Substitutions in a minibinder against a Mycobacteriales resolvase

Target, a resolvase from Mycobacteriales (possibly a single domain of it): MATMNLTQYAQTQGISTKTAQRWFKNGTLPHPARKVGRLILVDVSDTPVSQSTRPARTALYLSDPRSASELKEWAFSRGMRIDETCREDDSSTVLKRLLADQTVTRIVTDSHPAADLLSAALSAQGREFITVAPHTSFTPRIASSAGA

Starting binder, 63 residues: SDEAFERFLRLFEERMRALIERMKRQSPEELERNRKKYETFMDLLMSIFDLAVENQMKKRKKQ

Here is the predicted structure of the unmutated complex.
């Protein structure tokens, strides 16, 4: 049995359904999950995430989707395989999921306001949070500094 | 390792202080408009803090 709904998942983990819903909403579920229609499905087909049998994984975490090519190229040039590509969301749910997944030992991002804090926290676990500044026109063309 | 954790704590304090100071500078209308963003970012900071504390406590158990 590889896939179950969130209620069944909560029962298998010994937590309340409310707790499991909060973990899904916050992106801190220890297993991969996706929403299909109104259902939340959790993939438990392999070993629990607490098991160390899975190879170390690298996730690409994008604040700007235009950065994907440059960051993939950067990772490839260093012999890294990108196992997952994610985009930042307003709730930070995806990032929290990546942080909770101990098999994700490396997160590569183009930008994050808490990057140095994330790097410090992850490095204590032997994990990496790496910021690669792509050569995009991300420089604010704003006229925001014009103070209009 | 204890030095790394102390460095983390200084960074965390700086980020939390900066967040609070930004909120203090905004009008009530800006605060309401941005309320969800601030709550989400603060929740993220607390999640990062929990991660760092968990690791530090595990190291103490091994010692």
């Amino acid at each position: 049995m590889a896939t179950m709904n969130l209620t069944q998942y909560a029962q298998t983990q010994g937590i309340s359904t409310k707790t499991a819903q909060r973990w899904f909403k916050n992106g801190t579920l220890p297993h991969p999950a996706r929403k299909v229609g109104r259902l939340i499905l959790v993939d438990v087909s392999d070993t629990p995430v607490s098991q160390s049998t899975r190879p170390a994984r690298t996730a690409l975490y994008l604040s700007d989707p235009r950065s994907a090519s440059e960051l993939k190229e950067w990772a490839f040039s260093r012999g890294m395989r990108i196992d997952e590509t994610c985009r930042e969301d307003d709730s930070s749910t995806v990032l929290k999921r990546l942080l909770a997944d101990q098999t994700v030992t490396r997160i590569v991002t183009d930008s994050h306001p808490a990057a140095d804090l994330l790097s410090a926290a992850l490095s204590a676990q032997g994990r990496e949070f790496i910021t690669v500044a792509p050569h995009t026109s991300f420089t604010p063309r704003i006229a925001s500094s014009a103070g209009a | 390792s204890d030095e790394a954790f102390e460095r983390f704590l200084r960074l965390f304090e700086e980020r939390m202080r900066a967040l609070i100071e930004r909120m203090k500078r905004q009008s009530p209308e800006e605060l309401e408009r941005n309320r969800k963003k601030y709550e989400t970012f603060m929740d993220l900071l607390m999640s990062i803090f929990d991660l760092a504390v968990e690791n530090q406590m595990k190291k103490r158990k091994k010692q």

Every structure and every effect on binding described here is a computed estimate, and none has been measured.

1. Briefly: what does N55L do to binding? Prediction: It impairs it. In the binder's second helix, Asn55 hydrogen-bonds to the backbone of target Ala124 and rests against Ala124 and Gln125. Leucine keeps only the Gln125 contact, and the binder shifts. Its side chain cannot form hydrogen bonds, which probably accounts for the loss. The starting binder remains the working design, the one each variant is built from and compared with.

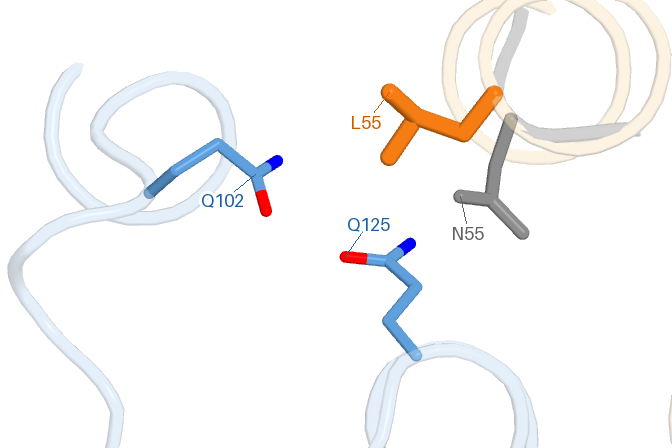
N55L near target Gln102 and Gln125, with the old binder laid onto the new pose; the old side chain is gray, the new one orange and the target's residues blue. In every panel, a dashed line is a polar contact in that particular model; some don't hold up in repeat predictions, and the text doesn't count them.

2. May I ask whether the L45P variant should bind worse than the working design? Prediction: Yes, far worse. Binder Leu45 only grazes target Ala114 and Leu117, yet with proline the model finds no reliable placement for the binder. Proline lacks the backbone NH that a helix needs, so it probably disrupts the second helix, which carries much of the interface. Leu45 stays.

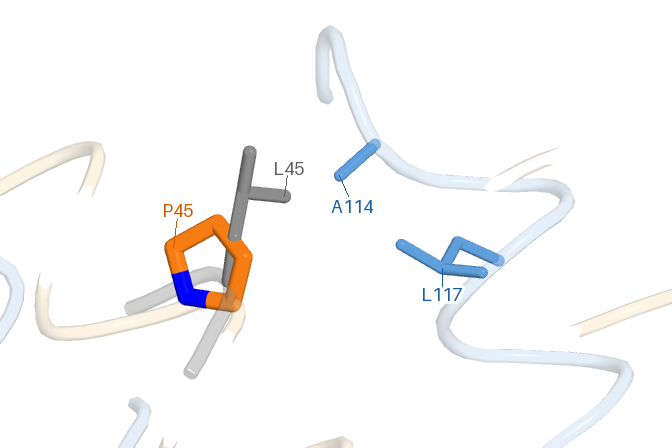
L45P beside target Ala114 and Leu117, with the variant laid onto the earlier design's pose.

3. Would the R7V variant outcompete the working design for the target? Prediction: Plausibly not; they look evenly matched. Neither arginine nor valine at this position in the binder's first helix makes lasting contact with the target. Elsewhere, binder Asn55 trades its hydrogen bond to the backbone of target Ala124 for one to Gln125, at no apparent net cost. The substitution is not carried forward.

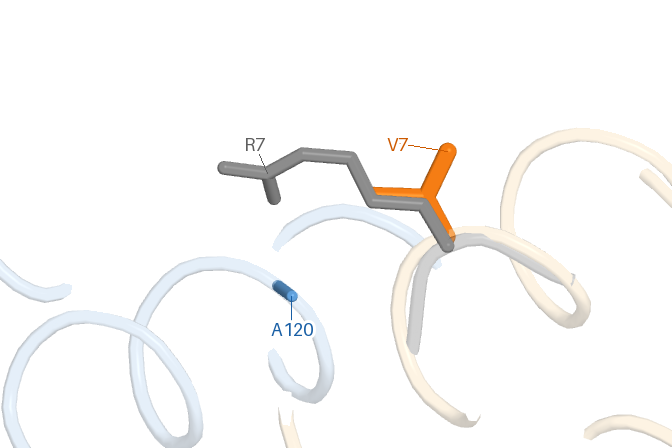
R7V, shown with target Ala120.

4. Is the L44W variant expected to keep, gain or lose binding? Prediction: It is likely to lose a great deal. Leu44, in the binder's second helix, nestles against target Ser92, Leu95 and Lys96. With tryptophan there, no dependable bound structure emerges. The site presumably fits leucine closely and has no room for a rigid double ring. The working design is unchanged.

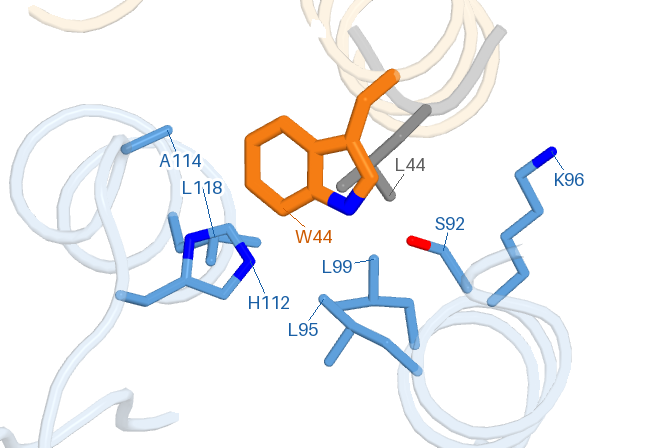
L44W among target residues including Ser92, Leu95 and Lys96.

5. Does L51F weaken binding? Prediction: No, binding looks about the same. Binder Leu51, further along the second helix, leans on target Gln125, and phenylalanine also reaches Leu99, Ala121 and Leu122. The binder shifts, bringing its Ala4 to target Ala124 and its Tyr38 to Ile142. However, its Thr40 and Leu44 leave target Ser91 and Ser92, respectively, and its Asn55 loses the hydrogen bond to Ala124. Gains and losses appear to cancel, and Leu51 stays.

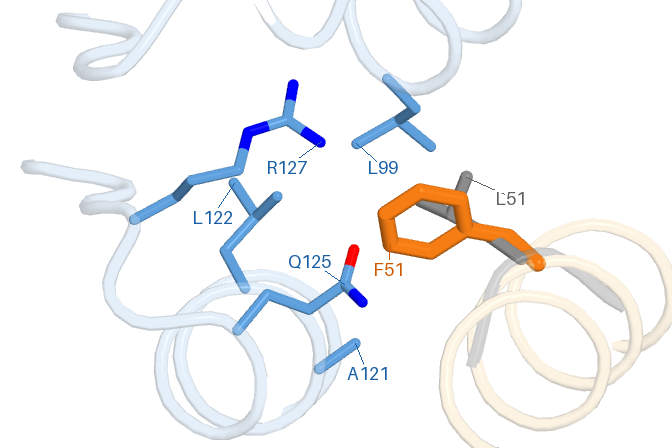
L51F with target Leu99, Ala121, Leu122 and Gln125, the old binder laid onto the new pose.

6. Following L11F, how does the binder compare with the working design? Prediction: It binds worse. Leu11, in the first helix, lies against target Asp116 and Leu117. Phenylalanine keeps Leu117 but exchanges Asp116 for Ala120, while binder Arg22 picks up target Ser145. These contacts do not clearly explain the decline, though the ring may fit this surface less well than leucine. The variant is set aside.

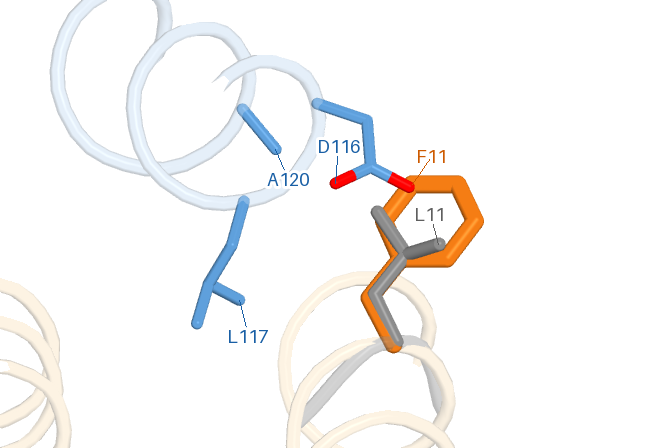
L11F next to target Asp116, Leu117 and Ala120.

7. In brief, how does L44E affect binding? Prediction: It impairs it severely. Glutamate still touches target Ser92 and forms hydrogen bonds to Ser92 and His112, but gives up leucine's contacts with Leu95 and Lys96. Binder Ser47 now meets target Lys96, and binder Leu51 meets Leu99. The new bonds probably cannot repay the cost of burying a charge and losing nonpolar packing. Together with L44W, this suggests that both size and hydrophobicity matter here, and Leu44 is retained.

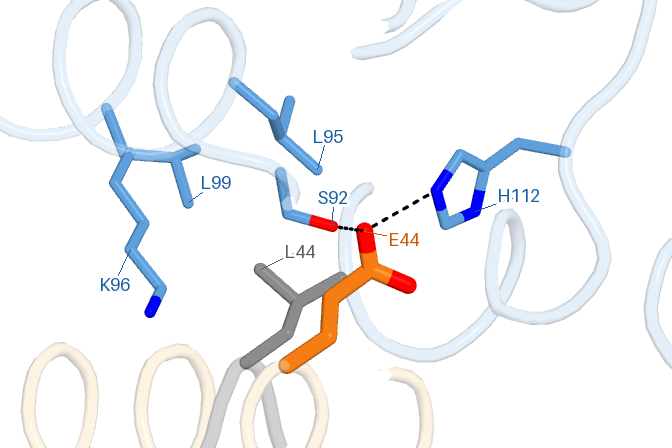
L44E with target Ser92, Leu95, Lys96 and His112.

8. Should the I48M variant bind the target worse than the working design? Prediction: Yes, much worse. Ile48, in the second helix, sits against target Leu117 and Leu118, and so does methionine. Binder Phe41 trades target Pro113 for Gly147, and binder Leu44 loses Ser92. Binder Ala4 gains target Ala124, and binder Thr40 hydrogen-bonds to the backbone of Asp90. The contacts alone do not explain so large a drop; compact, branched isoleucine may brace the interface better than flexible methionine. Ile48 stays.

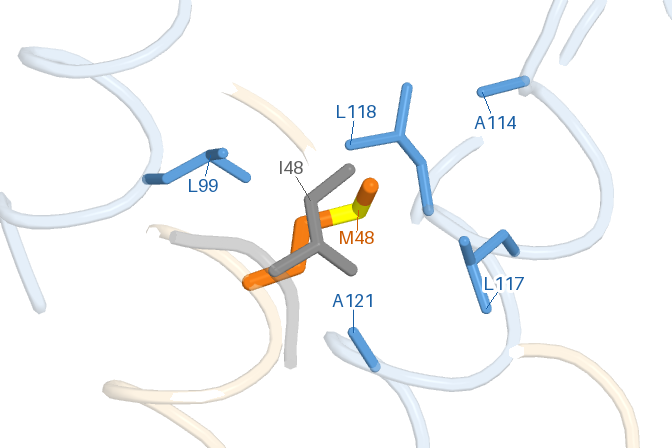
I48M with target Leu117, Leu118 and their neighbours.

9. Would the I48F variant win a contest with the working design for the target? Prediction: No, it would plausibly lose by a wide margin. Where isoleucine fits against target Leu117 and Leu118, phenylalanine leaves the model unable to settle on a complex. Methionine and phenylalanine are both hydrophobic, so the site seems to need a particular shape as well as a nonpolar side chain. The variant is dropped.

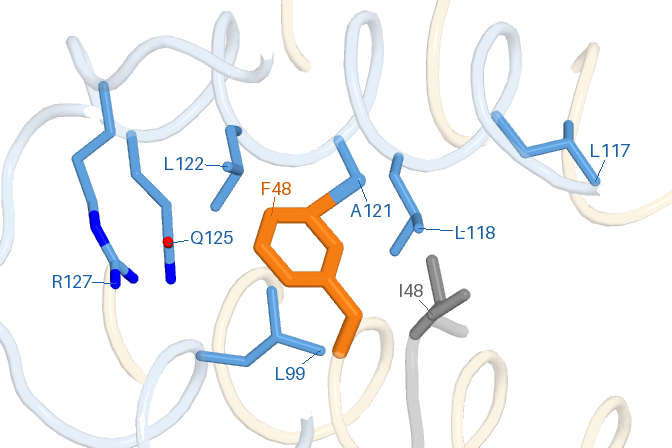
I48F near target residues including Leu117, Leu118 and Ala121.

10. Can the K61A variant be expected to keep, gain or lose binding? Prediction: It is likely to gain. Position 61 lies near the end of the second helix, where neither lysine nor alanine steadily touches the target. The binder's pose shifts, but no direct contact explains the improvement. Alanine favors helices and removes a charge from a strongly positive tail, so the effect may be indirect. K61A joins the working design.

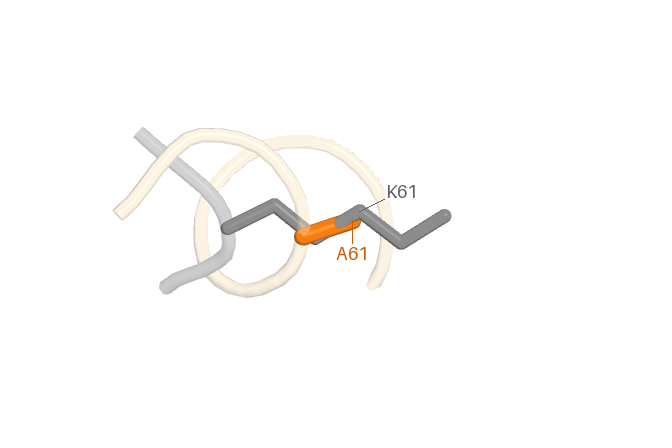
K61A, with no target residue close enough to be drawn.

11. Does N55S weaken binding? Prediction: Yes, it does. In the working design's new pose, binder Asn55 rests on target Gln125 without its earlier hydrogen bond to Ala124. The shorter serine only brushes Ala124 and Gln125. It probably gives up contact while forming no bond to compensate in this setting, so Asn55 is kept.

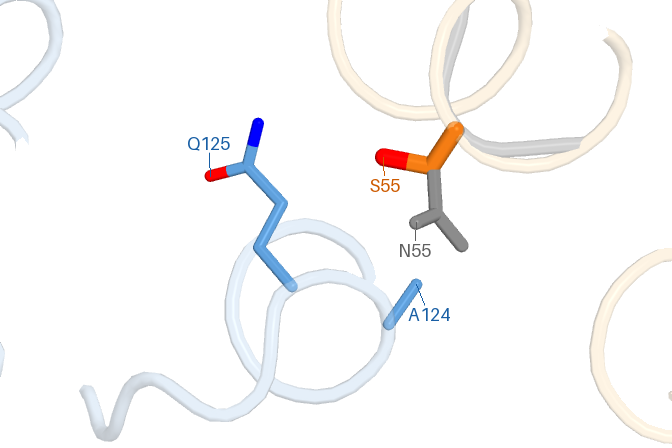
N55S by target Ala124 and Gln125, with the old binder laid onto the new pose.

12. After D43W, how does binding compare with that of the working design? Prediction: It is far worse. Asp43, in the binder's second helix, forms a salt bridge with target Lys96. Tryptophan makes only glancing contact with that lysine, and the binder shifts, although its Asn55 gains a hydrogen bond to target Gln125. Loss of the charge pair is the likely cause, perhaps compounded by the ring's bulk. Asp43 remains.

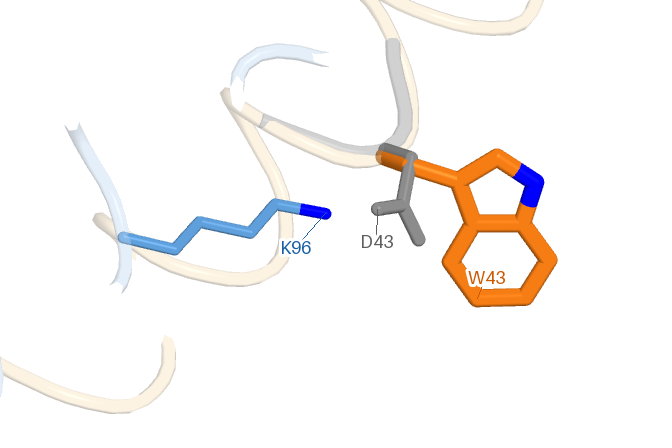
D43W and target Lys96, with the old binder laid onto the new pose.

13. Briefly, what is the effect of L45Y on binding? Prediction: It impairs it. Binder Leu45 merely skims target Ala114 and Leu117, whereas tyrosine presses on Leu117. The pose changes, and binder Ala4 reaches target Ala124. The added contact brings no benefit, possibly because the larger ring nudges the helix out of its preferred seat. The working design keeps Leu45.

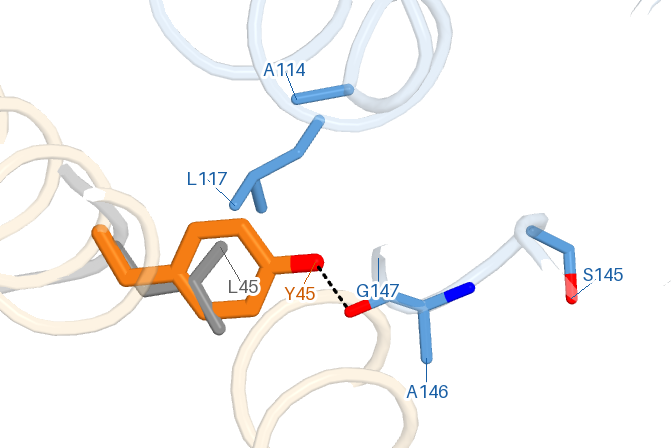
L45Y with target Ala114, Leu117 and Ser145 to Gly147.

14. May I ask whether L51E should leave the binder worse off than the working design? Prediction: Yes, it should bind worse. Binder Leu51 now lies against target Leu99 and Gln125, while glutamate has only slight contact with these and with Ala100 and Gln102. As the binder shifts, its Ala4 gains target Ala124 and its Leu44 gains Lys96, but its Arg15 loses Leu117. A charge seems a poor replacement for leucine beside this partly hydrophobic patch, and it is not adopted.

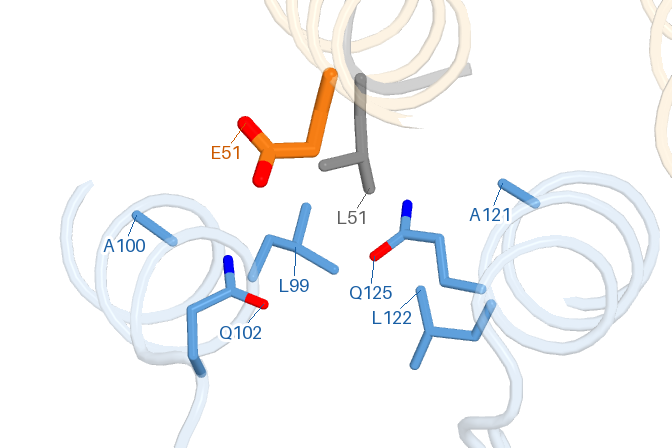
L51E among target residues including Leu99, Ala100, Gln102 and Gln125.

15. Would the P28D variant outcompete the working design? Prediction: Plausibly not; the two look level. Pro28 sits at the start of the binder's second helix, and neither it nor aspartate keeps any contact with the target. Both residues are common in the first turn of a helix, which may be why the exchange matters so little. Pro28 stays.

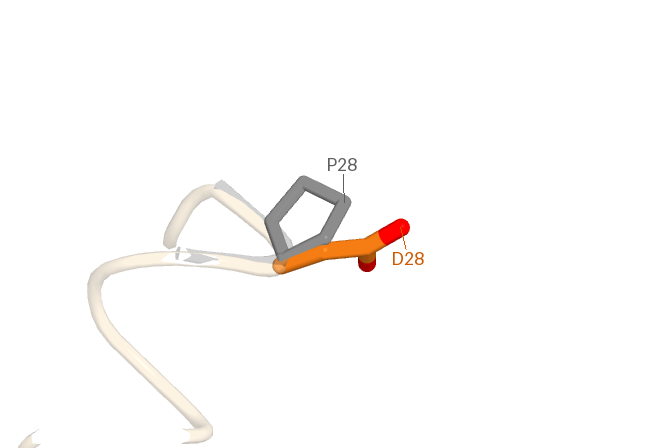
P28D, with the old binder laid onto the new pose and no target residue near enough to draw.

16. Is the R15H variant expected to keep, gain or lose binding? Prediction: It is likely to gain. Arg15, in the first helix, forms a salt bridge with target Asp116 and touches Leu117. Histidine replaces the bridge with a hydrogen bond to Asp116, keeps Leu117 and adds Ala114. Binder Tyr38 gains target Ala146 and binder Asn55 regains Ala124, while binder Leu11 leaves Leu117. The compact ring may sit more snugly while still giving the aspartate a polar partner. R15H joins K61A in the working design.

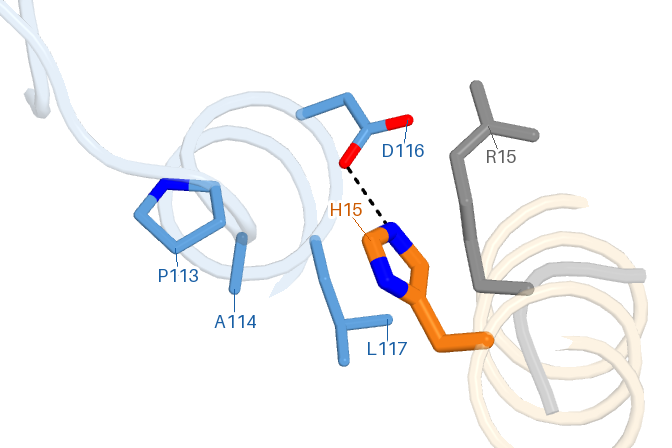
R15H with target Pro113, Ala114, Asp116 and Leu117.

17. With His15 in place, does L51E weaken binding? Prediction: Yes, it does. This time glutamate forms a salt bridge with target Arg127, in place of leucine's contact with Gln125. Binder Leu44 gains target Lys96, and binder Asn55 loses its packing against Ala124. Even with a charged partner, glutamate apparently cannot make up for a nonpolar side chain here, perhaps because water competes for both charges. Leu51 is retained.

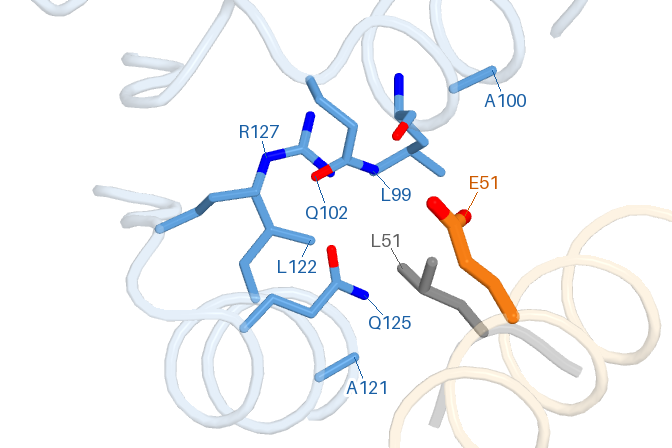
L51E near target residues including Leu99, Gln125 and Arg127.

18. Following N55S in the His15 background, how does the binder compare with the working design? Prediction: It binds comparably. Binder Asn55 here hydrogen-bonds to the backbone of target Ala124 and touches Ala124 and Gln125. Serine instead hydrogen-bonds to Gln125. That bond, absent in variant 11, may be why serine is tolerated now, a reminder that a substitution's effect depends on the rest of the design. Asn55 stays.

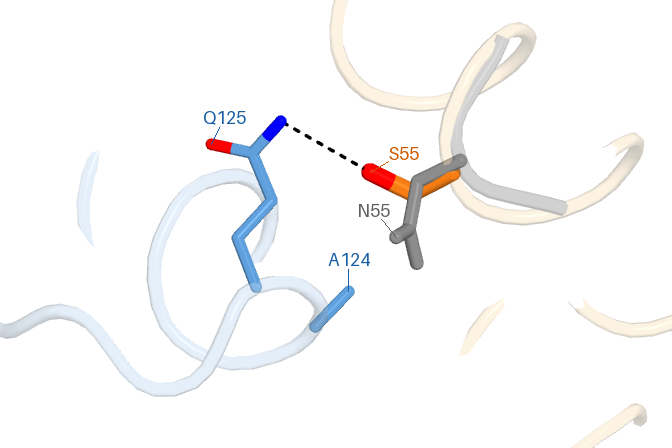
N55S alongside target Ala124 and Gln125.

The best design overall carries R15H+K61A. It is predicted to bind far better than the starting binder, and its interface is modelled with confidence.

Final binder: SDEAFERFLRLFEEHMRALIERMKRQSPEELERNRKKYETFMDLLMSIFDLAVENQMKKRAKQ

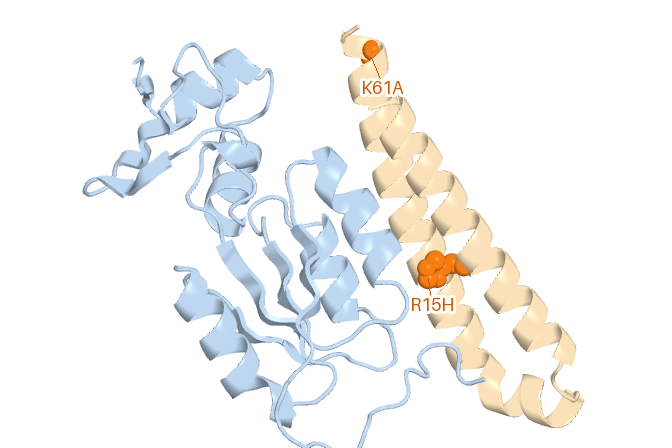
The whole final complex, with the target pale blue, the binder pale orange and the side chains that differ from the start as orange spheres.

What does this target want from a binder? The predictions favor a closely fitted hydrophobic core, with Ile48 against target Leu117 and Leu118, and Leu44 against target Ser92 and Leu95. Binder Phe8 and Phe12 also cover target Leu117, and binder Phe41 meets Ala114 and Ser145, though these phenylalanines are never varied. Position 51, by target Gln125, does best with a nonpolar side chain, either leucine or phenylalanine.

Around that core, the predictions favor well-placed polar partners: Asp43 for target Lys96, histidine over arginine at 15 for target Asp116, and at 55 a side chain that can hydrogen-bond to target Ala124 or Gln125, asparagine being more dependable than serine. Away from the interface, alanine is preferred to lysine at 61, for reasons the contacts do not reveal.

They argue against aromatic rings at binder positions 11, 43, 44, 45 and 48, methionine at 48, glutamate at 44 or 51, leucine at 55, and proline at 45 in the middle of the helix. On this target, a new contact or salt bridge does not by itself improve predicted binding.